User: The target is putative internal virion protein A from an unclassified Studiervirinae virus, possibly just one domain of it.

Target sequence: MVKREFSIVPASIEHLREILTHLSEEDVAECTLSLGEDFRERVIEFHPQIQNMTALVSKSGITFAIGSVQPQNVVWMLTSKYVRNLSKEERRDVFKLMQGHLKSQLAIHGQLYNHVHENTVSHIKFLEAMGAEFGEKDEQGWIPFVLR

Starting minibinder: SALEELYERVLKIAEKYVPDPKEAEELSQQVLIFGSPIVVSVEKRGEVDEKDIKLLDRLAKRIRKFRKRFLK

A model of the two together, with the target as the first chain:
Amino acid sequence: MVKREFSIVPASIEHLREILTHLSEEDVAECTLSLGEDFRERVIEFHPQIQNMTALVSKSGITFAIGSVQPQNVVWMLTSKYVRNLSKEERRDVFKLMQGHLKSQLAIHGQLYNHVHENTVSHIKFLEAMGAEFGEKDEQGWIPFVLR
Amino acid sequence: SALEELYERVLKIAEKYVPDPKEAEELSQQVLIFGSPIVVSVEKRGEVDEKDIKLLDRLAKRIRKFRKRFLK
């Protein structure tokens, strides 16, 4: 069994286009709720204003996740549909990489926050594992969170 | 301009949810930050769409609760 190796690298527009092409179903739904049906073009149009965007990539060059911290400590992340095919060992490796990156971002920014939709279960579980504090769900299903 | 229209519309949304003028201005600024992909789209496309106003209205409602919980 060949285990894939992963790293976090500075992201390019090409990484962003790749992730948007292969976006997880949960992220498609959440992005549509927040940015409408043309969210992919809006994210691409917004790209020049994204600071320090990073991508989680395999050694073979496949993009599995992308994220950034926007002004006022607003954190966001998008994941590929291929994340569901990671082995248990690969998930552990990816989690450790992302945890280390998050720790680095928290050292820079102090805290990170945003909101996640209740239907985006994979992100909620990830945020729980990263130690996020959750607020009350609003009537539209959005749940605020903070990472410290 | 389309951006001036957008800023005016977002301020009116914030005023609907927060009666104090200073707090409404703060909320409107936060809505524009969290909704910046929409702001960039309005700037590039040169128009304010009612579907975007609905998205920003929902965002304002959401941030109002988030702001009180985590930004006190």

Where do they meet?

Advisor: The binder's helix 2 lies against target L35, R42, E45 and F46 and reaches V74, while helix 3 runs across strands bearing target Y113, H115, W142, P144 and V146. All structures and binding effects here are computed predictions, not measurements.

User: What does K51Q/R62H do in the first round?

Advisor: It underperforms badly in silico, so the start remains the baseline. Both positions are in helix 3. Binder K51 has no lasting target contact, whereas R62 hydrogen-bonds to target H115 and rests against it and W142. The variant cannot be placed reliably; the shorter histidine is the likelier cause.

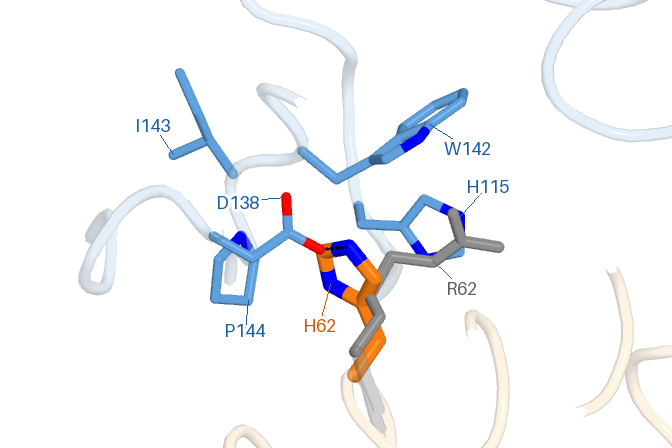
R62H near target H115 and W142, with the old side chain gray, the new one orange and target residues blue. Each close-up shows one of several predicted models, with close polar atoms joined by dashes; only those that persist from model to model count as bonds in the text.

User: And F34R/R58S?

Advisor: Predicted affinity is higher, making this the baseline. In helix 2, R34 keeps the phenylalanine's contact with target V74 and trades Y113 for a hydrogen bond to N114. In helix 3, S58 hydrogen-bonds to target Q140, which arginine only leaned on. Either edit could be responsible.

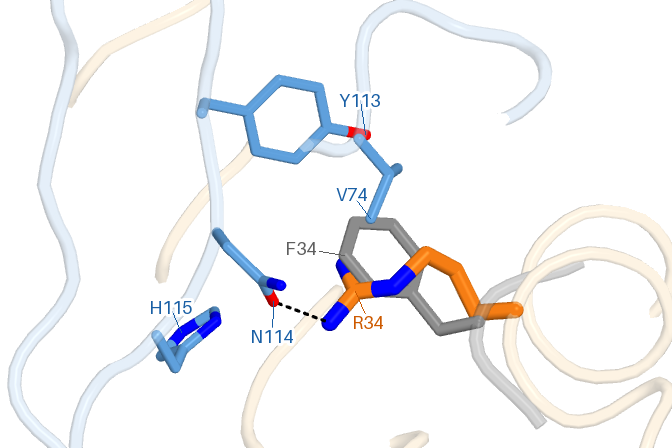
F34R beside target V74, Y113 and N114.

User: What about P37F/L71M?

Advisor: It is inferior by the score and is dropped. In helix 2, F37 keeps the proline's contacts with target L35 and F46 and adds V43, but M71, in the terminal loop, loses hold of target Y113. That loss or the ring's bulk may outweigh the added contact.

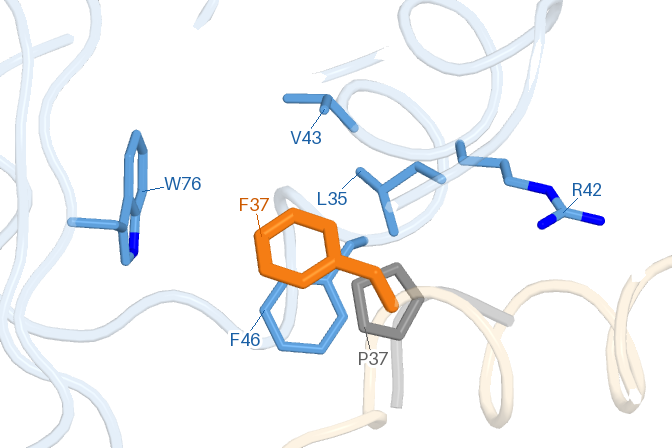
P37F among target L35, V43 and F46.

User: How does S36V/L71F fare?

Advisor: It underperforms the baseline in silico. Binder position 36, in helix 2, still meets target F46, and position 71 still meets Y113. Both side chains grow, but the contacts do not explain the decline.

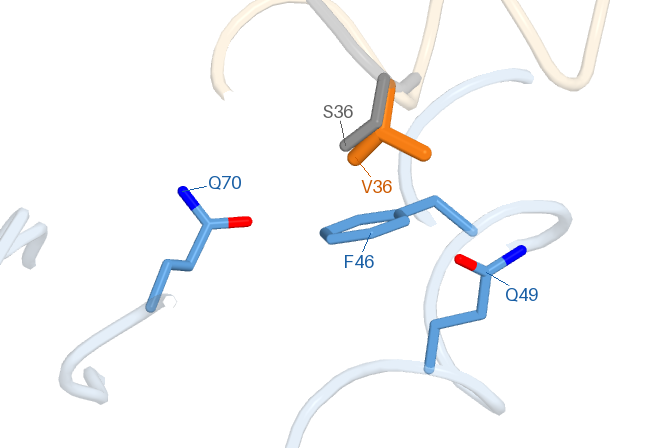
S36V next to target F46.

User: And R45L/K61Q?

Advisor: Predicted affinity is much lower, with no dependable binding geometry. Binder R45, in helix 2, forms salt bridges with target D38, E41 and E45, while K61, in helix 3, only grazes Q140. A greasy leucine may suit that charged patch poorly, though the edits are not separated.

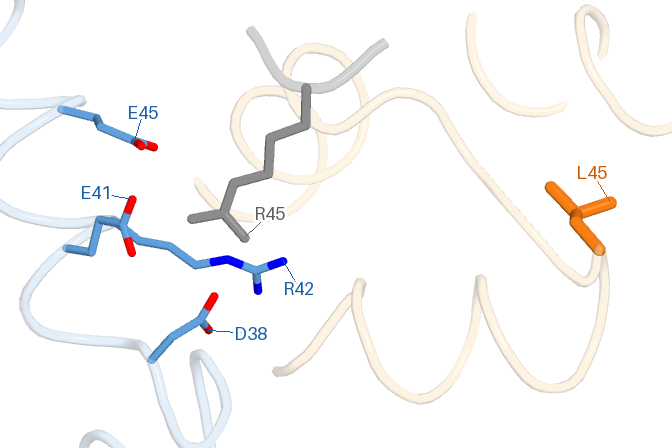
R45L, overlaid on the earlier pose, near target D38, E41 and E45.

User: What happens with D52E/R62D?

Advisor: The pair is far inferior by the score, and its placement is uncertain. Binder D52, in helix 3, pairs with target R42; glutamate keeps the charge but changes the reach. Aspartate at 62 lacks the length and charge of the arginine lying against target H115 and W142. Either could hurt.

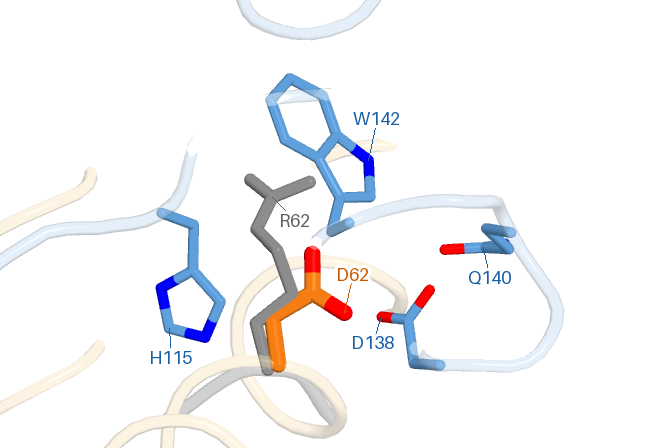
R62D, overlaid on the earlier pose, near target H115 and W142.

User: What does Q30A/S36G give?

Advisor: It outperforms the baseline in silico and replaces it. Position 30, in helix 2, only brushes target Q72 before and after. G36 makes less contact with target F46 than serine did, while binder P37 gains target R42 and K61 gains a salt bridge to E139. Smaller side chains may let the binder settle differently.

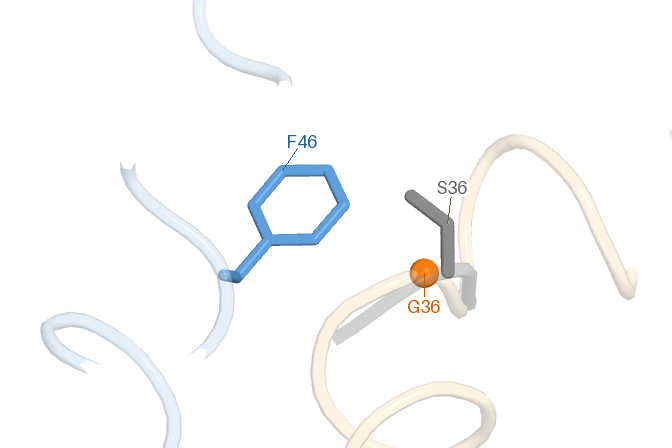
S36G beside target F46.

User: And R34E/R69K?

Advisor: Predicted affinity is about unchanged, so the baseline stays. E34 keeps target V74 and hydrogen-bonds to Y113 instead of N114. K69, in helix 3, rests on target G135, which arginine only skimmed. Position 34 apparently tolerates either charge.

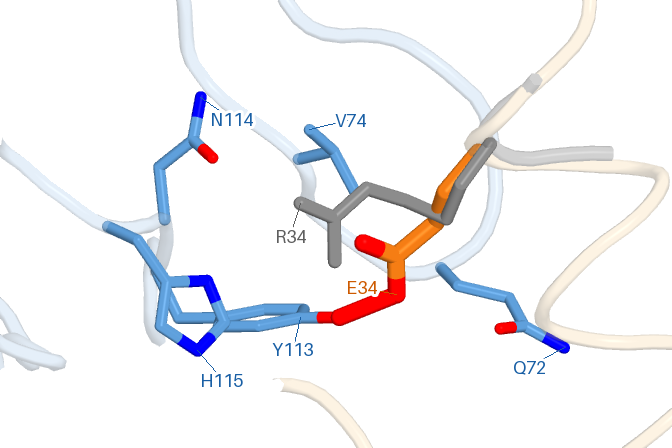
R34E with target V74, Y113 and N114.

User: What about R34E/I38V?

Advisor: This round underperforms heavily in silico and yields no trustworthy complex. Since R34E was tolerated alongside R69K, suspicion falls on I38V in helix 2. Isoleucine sits against target L35, and the smaller valine may leave a gap.

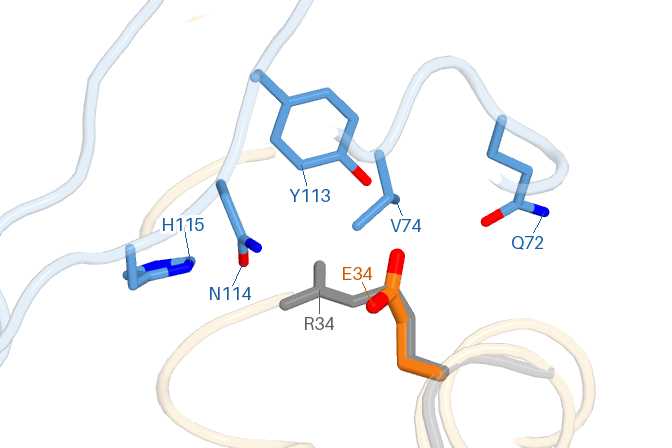
R34E, overlaid on the earlier pose, near target V74 and N114.

User: How about S41R/R69L?

Advisor: By the score, it is far inferior. In helix 2, binder S41 hydrogen-bonds to target R42. Arginine instead forms salt bridges with target D38, E41 and E45, but puts a positive charge beside R42, and binder R45 loses D38. L69 meets target G135 and P144. Crowding and repulsion at 41 may outweigh these gains.

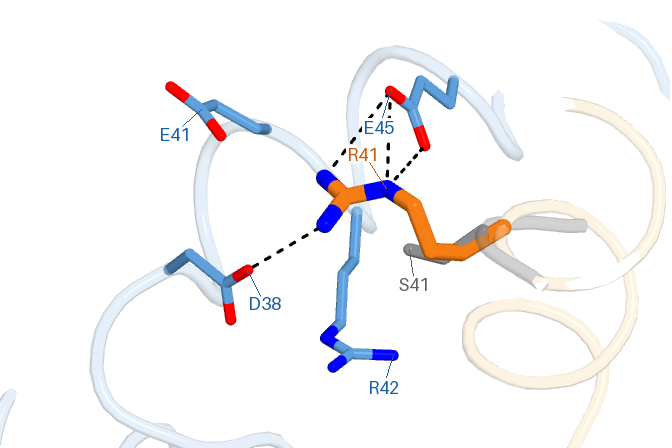
S41R among target D38, E41, R42 and E45.

User: And I38L/K44Y?

Advisor: Predicted affinity is far lower, and the binding mode is unresolved. Leucine changes the branching of the side chain facing target L35, while tyrosine replaces the helix 2 lysine lying along target E45. Shape at 38 may matter, but the lost charge could too.

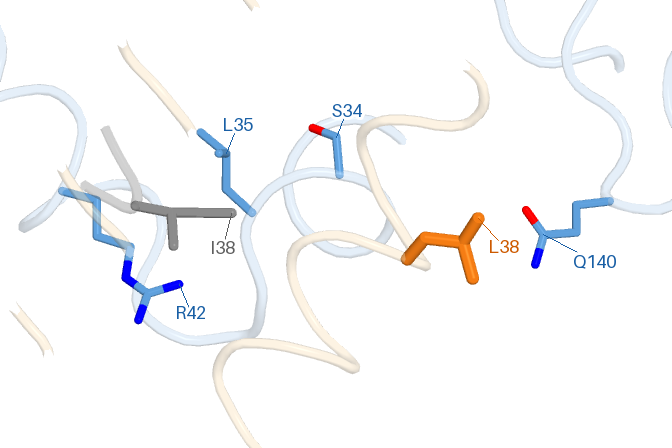
I38L, overlaid on the earlier pose, near target L35.

User: What does K44E/R62M do?

Advisor: It underperforms sharply in silico. M62 preserves the backbone hydrogen bond to target H115 and the contacts with H115 and W142, and E44 still touches target E45. The contacts therefore explain little; placing acid beside acid, or losing the charge at 62, may be the cost.

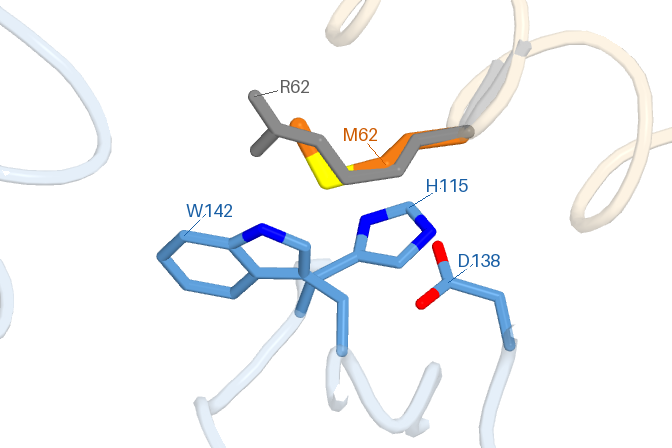
R62M against target H115 and W142.

User: And P37I/F66Y?

Advisor: It is level with the baseline by the score and is not kept. I37 retains the proline's contacts with target L35, R42 and F46. In helix 3, Y66 keeps target Y113 and V146, loses H115 and hydrogen-bonds to Q111, plausibly an even trade.

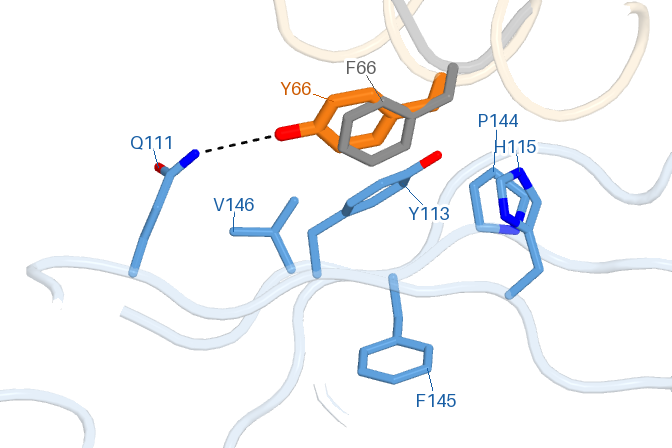
F66Y near target Q111, Y113 and V146.

User: What about E47K/F66L?

Advisor: Predicted affinity is higher, and this becomes the baseline. Loop position 47 has no lasting target contact either way. L66 keeps target Y113 and H115 and exchanges V146 for N114 and P144, while binder F70 gains target F134 and F145, and L71 gains Y113. Leucine may seat the helix end better, though the charge reversal could contribute.

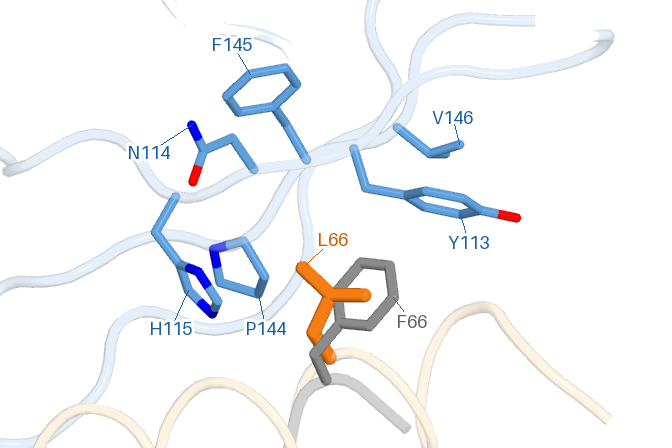
L66 replacing F66 against target Y113, N114, H115 and P144.

User: How does K44R/F70H do?

Advisor: It is inferior to the baseline by the score. R44 adds a salt bridge to target E45, but binder R45 loses those to D38 and E41. Late in helix 3, F70 covers target E133, F134, P144, F145 and V146, whereas H70 holds none steadily. Histidine is probably too polar for this largely hydrophobic patch.

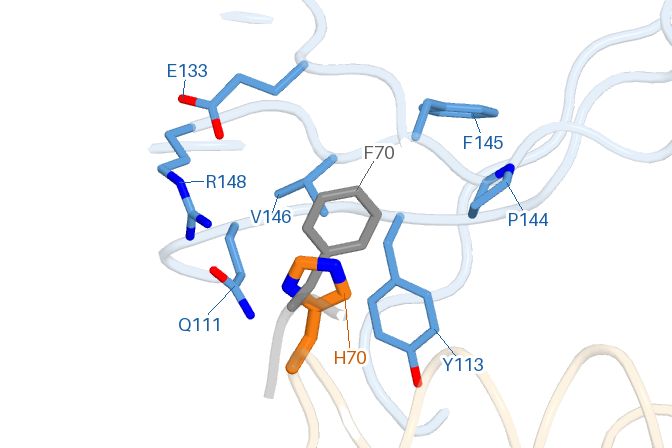
F70H near target P144, F145 and V146.

User: And P37G/L66H?

Advisor: Predicted affinity is much lower. G37 loses target L35 and only skims R42 and F46, while H66 keeps H115 and P144 but loses Y113 and N114. Both helices give up nonpolar contact, which likely explains the drop.

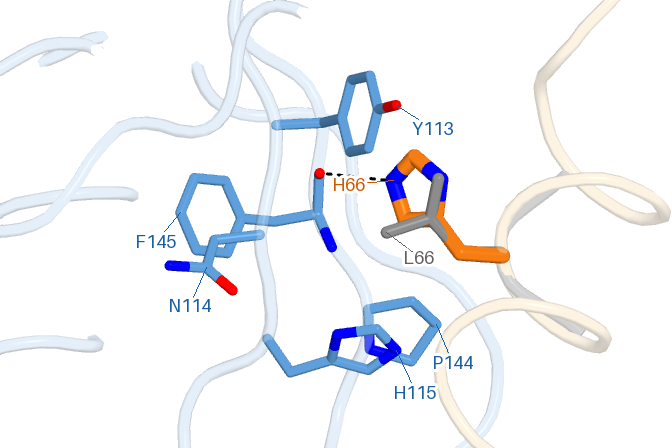
L66H near target Y113, H115 and P144.

User: What happens with G36N/F70L?

Advisor: It underperforms in silico by a wide margin. N36 presses on target F46, while binder V40 loses F46 and P37 loses R42, suggesting that bulk displaces helix 2. L70 keeps most of the ring's contacts, loses target F134 and adds a backbone hydrogen bond to R148. The blame cannot be divided.

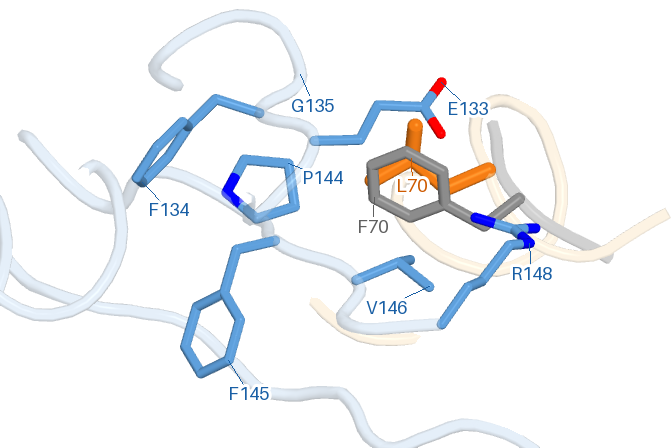
F70L among target F134, P144, V146 and R148.

User: And R34A/R45N?

Advisor: Predicted affinity is about the same, and the baseline stands. A34 gives up target V74 and hydrogen bonds to N114 and H115. N45 gives up the salt bridges, but binder K44 now pairs with target E41 and E45, perhaps compensating. Neither arginine seems essential, so lost salt bridges alone are unlikely to explain R45L/K61Q.

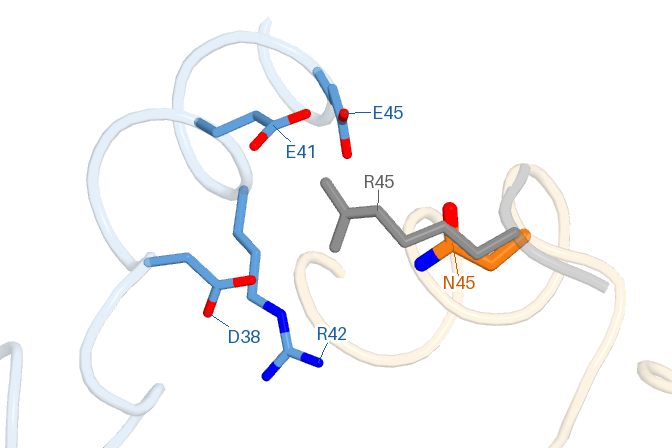
R45N near target D38, E41 and E45.

User: Which design is best overall?

Advisor: The one carrying Q30A/F34R/S36G/E47K/R58S/F66L. It is far superior to the start by the score, with a confidently predicted interface.

Final sequence: SALEELYERVLKIAEKYVPDPKEAEELSQAVLIRGGPIVVSVEKRGKVDEKDIKLLDSLAKRIRKLRKRFLK

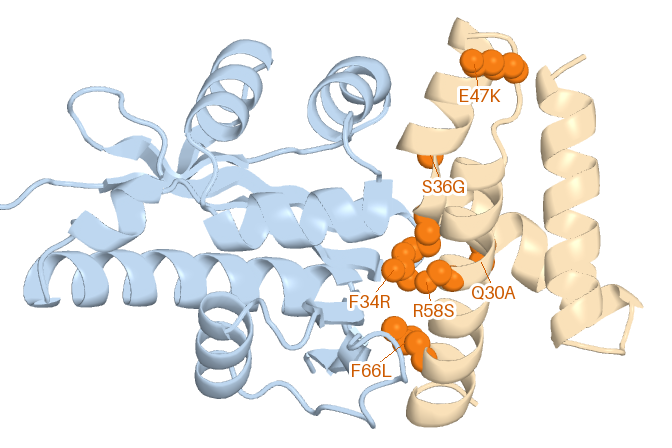
The final complex, target pale blue and binder pale orange, with side chains that differ from the start as orange spheres.

User: What does this target want from a binder?

Advisor: Edits came in pairs, so preferences are inferred. Against target L35 and F46, the predictions favor isoleucine at binder 38, proline or isoleucine at 37 and minimal bulk at 36. Around target R42 they favor small, polar S41 and acidic D52, with a positive charge at 44 or 45 for the neighboring acids.

On the strands, they favor R62 against target H115 and W142, leucine at 66, phenylalanine at 70 over P144 to V146, and L71 against Y113. Position 34 is permissive.

They disfavor replacing R62 or I38, enlarging 36 or 41, glycine or phenylalanine at 37, and histidine at 66 or 70. Extra salt bridges bring no assured gain when they displace those of a neighbor.